# Designing an antibody Fv against ribosomal protein uS8

The target was uS8, a protein of the small ribosomal subunit of *Nitrosopumilus maritimus*. The site comprised a loop and neighbouring helices and strands.

Target sequence: MPATNILANLFVTLYNNETRRKGECTILPTSKLGIEVLKTLQKDGYIGEFEHIDDKRGGKFKIKLLAKITKCGAISPRFKVKTDEFNNWEQQYLPAYDRGMLLVTTNQGVMSHHEATQKGIGGFLIGYVY

Starting design: VH: EVQLVQSGAEVKKPGSSVKVSCKASGGTFSDYYMSWVRQAPGQGLEWMGGIFPFDGYTNYAQKFQGRVTITADESTSTAYMELSSLRSEDTAVYYCARIDLPKRSFDSWGQGTLVTVSS VL: NFMLTQPHSVSESPGKTVTISCTRSSGNIKLAYVYWYQQRPGSAPTTVIYRHSNRPSGVPDRFSGSIDSSSNSASLTISGLKTEDEADYYCQSFDKGILEYVFGGGTKLTVL

Predicted structure:
């Protein structure tokens, strides 16, 4: 499965399980990008603990859900964004300036657009959550 | 055309709490982002926080964290702001305001509620 | 954290043009959109400029907004001043680091 499809599946699975009020979900297969996305979601309080389970086929994530996700999704194509260009994308994907985050892949890893702005670095948009 | 009507003026003693109401009409209240902004006499505007009535998500300015509570009642289309441990410097006009989501501006304002904190 | 600094007051004669500045203390002015509000005495504010330079429906085209990255500031320009323009004017932006809406200190416009 291409990395773009894997990421879209990650967000759809998170969204569907949060909407059904599940306490956890399982996502397969794993990827390095998926790990960085989950770390970013965890850092900002959208998910709880997660673990990688080796199933000898590509691995699984088991993720604790916190009922903190109203909506999330992958962004395709992955639009290039400079530090001062987040305003328009916030208006397209997020419900207000003070709610939610865009996920950005940068040369320093995946981070929120808030962190990317603070560090003064750009990258590519890969998803959103709120 | 959204209209916001606030509760009347209040006089409070230091250390007490005040709860200001903001009743909305026009549009769908659950879709709003309702905010509270205050203005001390002769001073500028100061954002306090806001709420999404749909799911109760709130955000508060750091200055008011721990003293302010913002709530919404969908059945009455009313938002509330409660400020506790009042001090004389909390004397101000308190506005509710709806943030217009396409423009992201404060476009609909209540008439304001004067809260006077005096001993 | 940043502040938006405005002159305390400005005055100008009817028919003339006035510019009200709004200087951001840290971080680039382009990082977040700038908004302008008019507040007449005894009234709630109303929006006159959104997203740097756009006018809402009903705001006359003699009101204009701009930003300047070299001075790290926004400006509200009112041409053809009328006595009804006498009001307080606030710029407003958003602090992405603390997730707060930030208002400038306000400018009292007197039309003599």
């Amino acid at each position: 499965m291409p990395a773009t499809n894997i990421l879209a599946n990650l967000f759809v699975t998170l969204y569907n399980n949060e909407t059904r009020r599940k306490g956890e979900c399982t996502i397969l297969p794993t990827s390095k990008l998926g790990i960085e996305v989950l770390k970013t979601l965890q850092k900002d309080g959208y998910i709880g603990e997660f673990e990688h389970i080796d199933d000898k086929r590509g691995g699984k994530f088991k993720i604790k859900l916190l009922a903190k996700i109203t909506k999330c999704g992958a962004i395709s194509p992955r639009f290039k964004v400079k530090t001062d260009e987040f305003n328009n994308w916030e208006q397209q994907y997020l419900p207000a300036y003070d709610r939610g985050m865009l996920l950005v892949t940068t040369n320093q890893g995946v981070m929120s657009h808030h962190e990317a702005t603070q560090k003064g670095i750009g990258g590519f948009l890969i998803g959103y959550v709120y | 055309e959204v209209q916001l009507v606030q509760s009347g003026a209040e006089v409070k003693k230091p250390g007490s709490s005040v709860k200001v109401s903001c009743k909305a009409s026009g549009g769908t209240f659950s879709d709003y982002y309702m905010s509270w902004v205050r203005q001390a006499p002769g001073q500028g505007l100061e954002w306090m926080g806001g709420i999404f009535p749909f799911d109760g998500y709130t955000n508060y300015a750091q200055k008011f964290q721990g003293r302010v509570t913002i709530t919404a009642d969908e059945s009455t289309s009313t938002a509330y702001m409660e400020l506790s441990s009042l001090r004389s410097e909390d004397t101000a006009v308190y506005y509710c305001a709806r943030i217009d989501l396409p423009k992201r501006s404060f476009d609909s304002w209540g008439q304001g509620t004067l809260v006077t904190v005096s001993s | 954290n940043f502040m938006l600094t405005q002159p305390h007051s400005v005055s100008e004669s009817p028919g003339k043009t006035v510019t009200i500045s709004c200087t951001r203390s840290s971080g680039n002015i382009k990082l977040a959109y700038v908004y302008w509000y008019q507040q007449r005495p005894g009234s709630a504010p109303t929006t006159v400029i959104y997203r740097h330079s756009n006018r809402p429906s009903g705001v006359p085209d003699r009101f204009s907004g701009s930003i300047d990255s070299s001075s790290n500031s926004a400006s509200l320009t009112i041409s053809g001043l009328k006595t009804e323009d006498e009001a307080d004017y606030y710029c407003q932006s958003f602090d992405k680091g603390i997730l707060e809406y930030v208002f400038g200190g306000g400018t009292k416009l007197t039309v003599l």

All structures and outcomes were computed; none came from an experiment. Numbering is sequential along each chain. Binder residues are marked VH or VL, and unmarked residues are the target's.

Initially, both chains gripped the loop from L94 to R99, while VL also reached helical residues N87, E90, Q91, H114 and T117. Each step modified the working design, the best so far.

## Step 1

VL Y33W/F94W/L99S replaced side chains lying against N87 and Q91, Y97 and D98, and H114, respectively. The variant was predicted to bind far worse and was discarded. No reliable pose emerged; the tryptophans may have been too bulky, or serine too small.

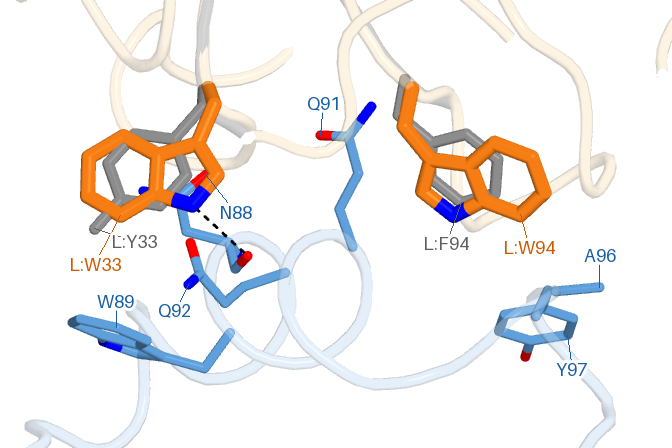
VL Y33W/F94W near target N88, Q91 and Y97, with the old binder overlaid on the new pose (old side chains gray, new orange, target blue). Each close-up shows one of several predicted models, with close polar atoms joined by dashes; the text counts only contacts that most of the models share.

## Step 2

VL L31N/L99R exchanged two leucines, the first touching T117 and the second H114. Predicted binding was better, and this became the working design. Both new residues kept those partners, and VL K96 gained contact with T117. Polar side chains plausibly suited this polar helix surface, though neither replacement was tested alone.

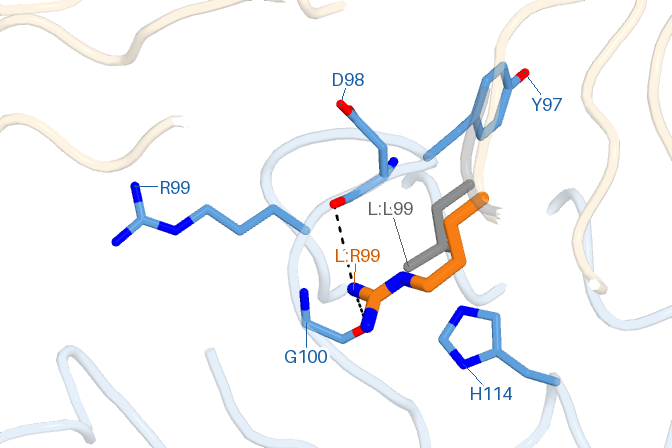
VL L99R with target Y97, D98 and H114.

## Step 3

VH Y33K removed a tyrosine that contacted A96 and hydrogen-bonded to D98, while VL H52Y changed a residue without a steady partner. The pair was rejected, being predicted to bind far worse. The lysine formed a salt bridge with D98 and the new tyrosine grazed N87. Despite gains elsewhere, VL R51 lost its hydrogen bond to Q91 and VL Y101 its packing against Y97, losses that may have outweighed the new ion pair.

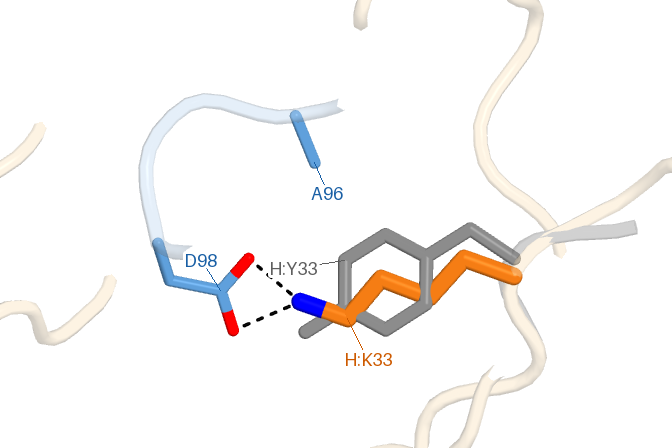
VH Y33K with target A96 and D98.

## Step 4

VH P102N altered a proline that only brushed Q91, and VL E100Q a glutamate with no lasting contact. Predicted binding was essentially unchanged, so the working design stood. Both new residues remained peripheral, which probably explained the small effect.

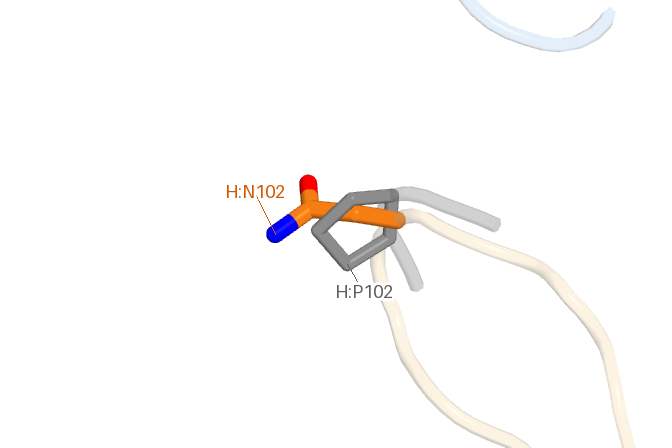
VH P102N, with no target residue close enough to draw.

## Step 5

VL N31L/R99K revisited the positions touching T117 and H114. This variant was predicted to bind worse and was dropped. The lysine still met H114, but the leucine lay against D84, and VL K96 lost T117. Together with step 2, this suggested a preference for VL N31, VL R99 or both; keeping the positive charge was not enough.

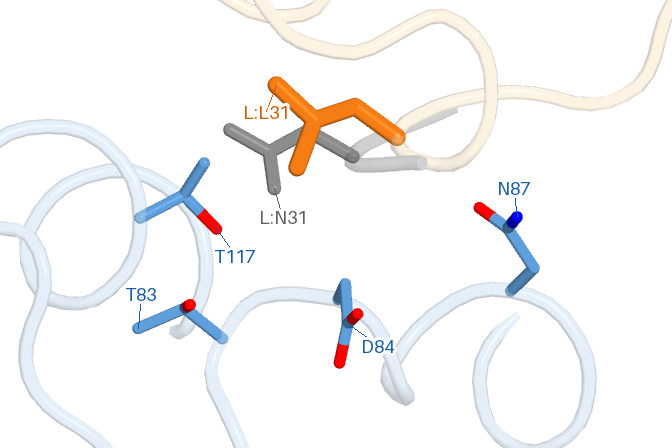
VL N31L with target D84, N87 and T117.

## Step 6

VH N59K/L101M and VL G97S replaced a hydrogen-bond partner of D98 and two residues that skimmed P95 and Q118. Predicted binding was far worse, and none was kept. Without a dependable pose, contacts could not explain why, although lysine may have been too long for the space beside D98.

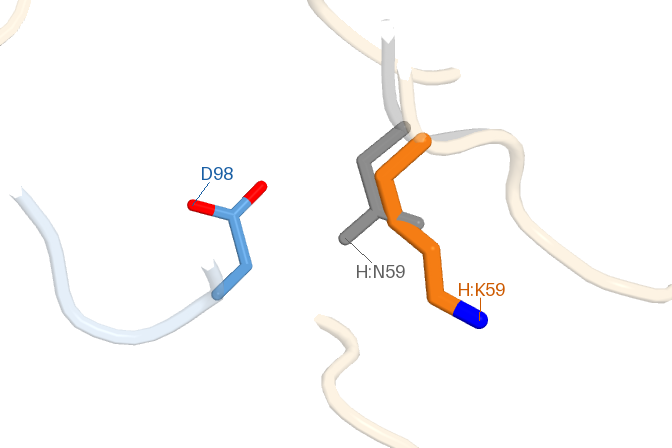
VH N59K with target D98.

## Step 7

VH Y57E/R104E accompanied VL K96S. The tyrosine had rested on R99, the arginine had hydrogen-bonded to the backbone of Q91 and L94, and the lysine had bonded to N87 and E90. The combination was predicted to bind far worse and was set aside. Its pose was uncertain. A glutamate side chain cannot donate arginine's hydrogen bonds, making VH R104E one likely cause.

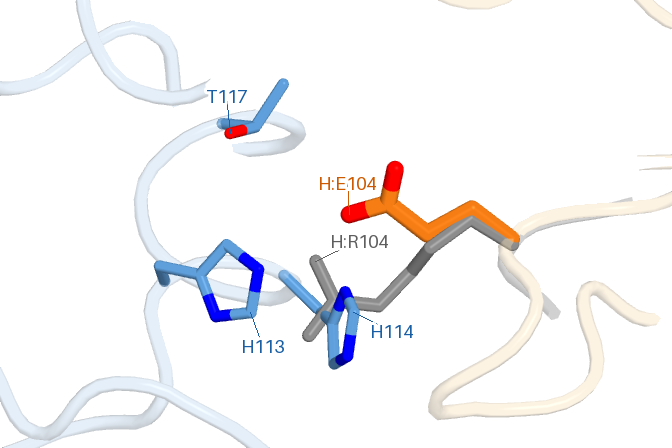
VH R104E near target H113, H114 and T117, with the old binder overlaid on the new pose.

## Step 8

VH Y57Q changed a contact with R99, while VL K30Y/Y35S changed a lysine touching D84 and N87 and a tyrosine hydrogen-bonded to Y97. With predicted binding far worse, the working design stayed. The variant could not be placed reliably, perhaps because two aromatic contacts with the loop had been removed together.

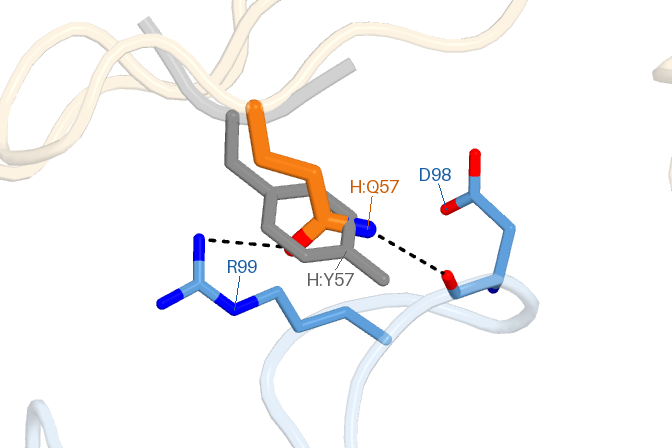
VH Y57Q with target D98 and R99.

## Step 9

VH N59H and VL K96S/G97Y replaced the asparagine bonded to D98, the lysine bonded to N87 and E90, and the glycine near Q118. The variant was predicted to bind about equally well and was not adopted. The histidine touched D98 without a hydrogen bond, the serine hydrogen-bonded to H114, and the tyrosine lay against Q118. New helix contacts, including a salt bridge from VL K30 to D84, apparently offset the lost bonds.

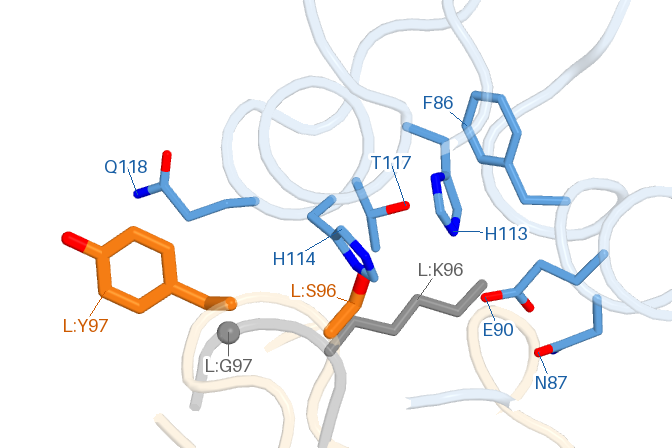
VL K96S/G97Y with target N87, E90, H114 and Q118.

## Step 10

VL Y33Q/F94Y/R99Q altered the partners of N87 and N88, Y97 and D98, and H114, respectively. Binding was predicted to be far worse, and all three were discarded. No trustworthy pose identified a cause; the lost ring, added hydroxyl and lost charge were all candidates.

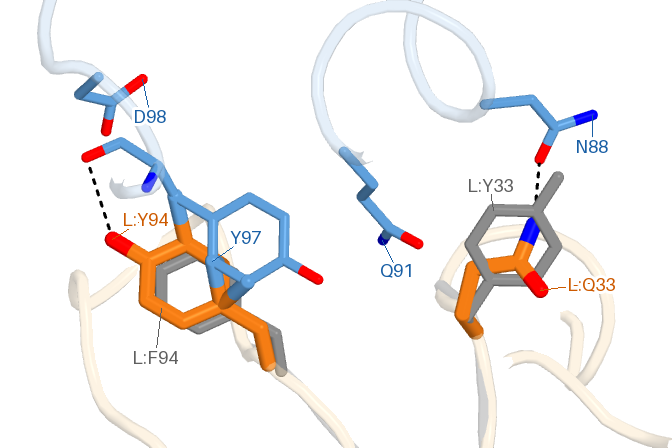
VL Y33Q/F94Y near target N88, Y97 and D98, with the old binder overlaid on the new pose.

## Step 11

VH F52Q/Y57D and VL Y101M exchanged three rings that together covered P95 through R99. This variant, predicted to bind far worse, was not retained. It had no convincing pose, plausibly because it gave up so much loop packing along with a hydrogen bond to D98.

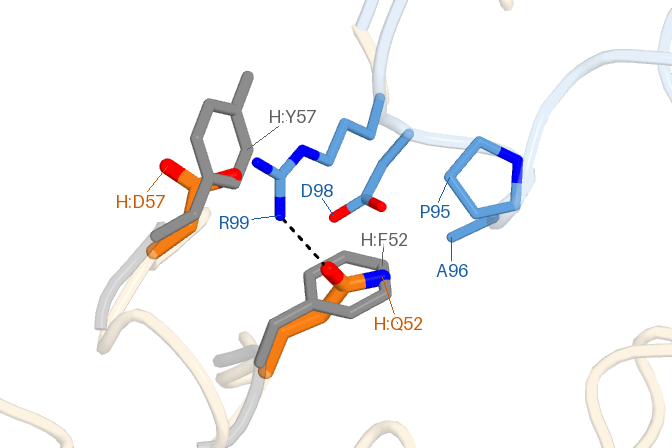
VH F52Q/Y57D with target P95, A96 and R99.

## Step 12

VH Y33K returned, now with VL K96H/E100Q. The tyrosine had contacted A96 and D98, the lysine N87, E90, H114 and T117, and the glutamate nothing consistently. Predicted to bind slightly better, this became the working design.

VH K33 formed a salt bridge with D98, and VL Q100 made no steady contact. VL H96 hydrogen-bonded to H114 and nestled against Y97, T117 and Q118, which may have repaid the lost E90 bridge. The result also suggested that step 3 had suffered from VL H52Y, or that VH K33 needed these companions.

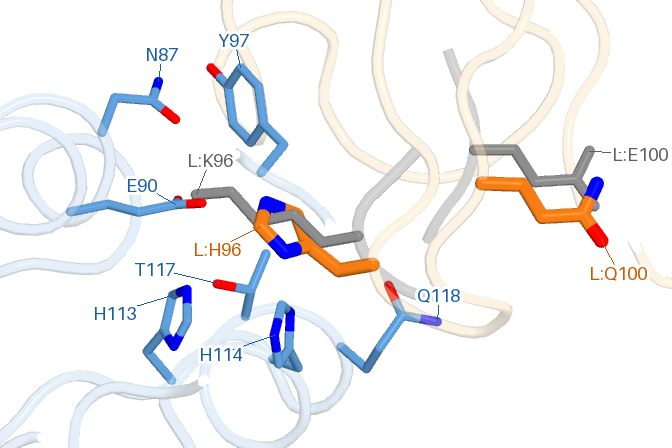
VL K96H/E100Q with target Y97, H114, T117 and Q118.

## Step 13

VH R104G removed the arginine then bonded to the backbone of E90 and L94, and VL F94Y added a hydroxyl to the ring against Y97 and D98. The pair was predicted to bind far worse and was rejected. The tyrosine kept both contacts, whereas the glycine scarcely reached Y97. Losing arginine seemed the likelier cause, although every variant changing VL F94 also fared badly.

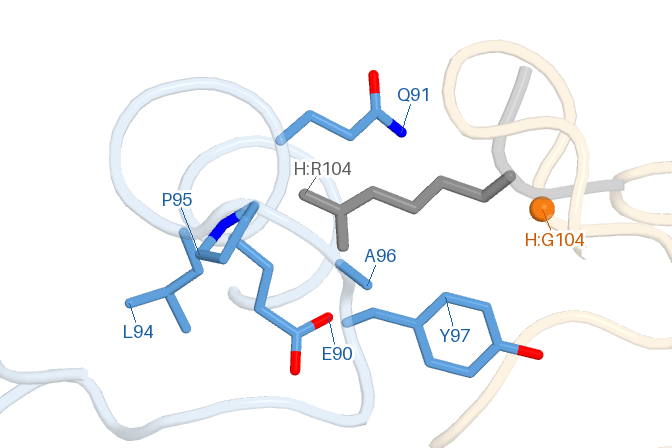
VH R104G with target E90, Q91, L94 and Y97.

## Step 14

VH D31N/F54S/P102N replaced an aspartate without a steady partner, a phenylalanine against T70 and the proline brushing Q91. The variant was predicted to bind better and was carried forward. The serine gave up the T70 contact and neither asparagine added one, so contacts did not explain the gain.

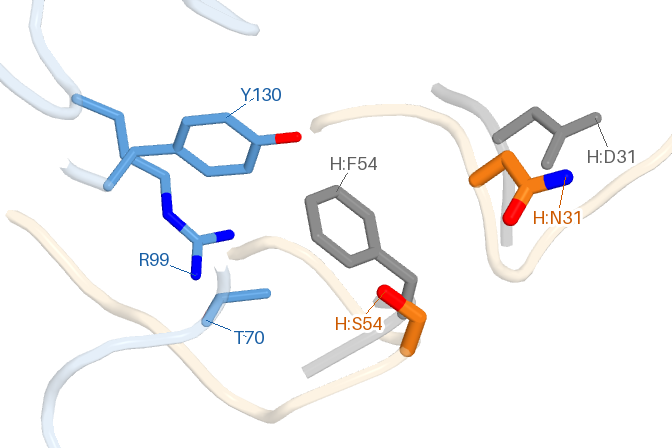
VH D31N/F54S with target T70, R99 and Y130.

## The final design

Step 14 gave the best design, predicted to bind far better than the start, with a confidently modelled interface. It carried VH D31N/Y33K/F54S/P102N and VL L31N/K96H/L99R/E100Q.

Final sequences: VH: EVQLVQSGAEVKKPGSSVKVSCKASGGTFSNYKMSWVRQAPGQGLEWMGGIFPSDGYTNYAQKFQGRVTITADESTSTAYMELSSLRSEDTAVYYCARIDLNKRSFDSWGQGTLVTVSS VL: NFMLTQPHSVSESPGKTVTISCTRSSGNIKNAYVYWYQQRPGSAPTTVIYRHSNRPSGVPDRFSGSIDSSSNSASLTISGLKTEDEADYYCQSFDHGIRQYVFGGGTKLTVL

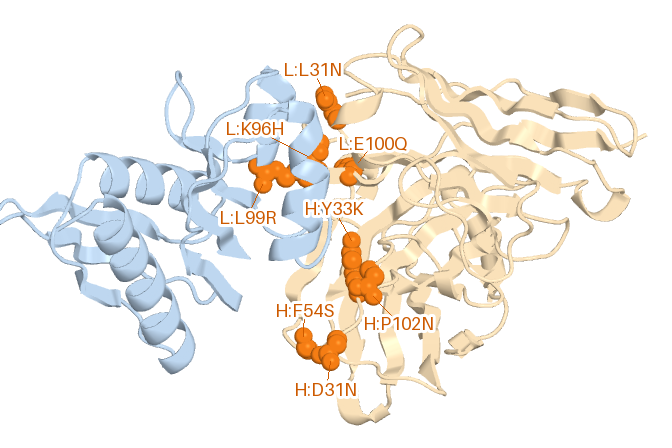
The final complex, with the target pale blue, the binder pale orange and side chains differing from the start as orange spheres.

## What this target wants from a binder

The predictions favored aromatic packing around the target loop: VH F52 against P95, A96 and R99, VH Y57 against R99, and VL Y35, VL F94 and VL Y101 against Y97. Polar groups completed the grip. VH K33, VH N59 and VL Y101 bonded to D98, VH D55 paired with R99, and VH R104 donated hydrogen bonds to the backbone of Q91 and L94.

Along the helices, they favored side chains able to both pack and form polar bonds: VL Y33 at N87 and N88, VL N31 at T117, and VL H96 and VL R99 at H114. That arginine also formed a salt bridge with D44 in the final model.

Because replacements always came in groups, individual roles remained inferences. With that caution, the predictions argued against replacing VH R104 or VL Y33, enlarging VL F94, or stripping several rings from around the loop at once.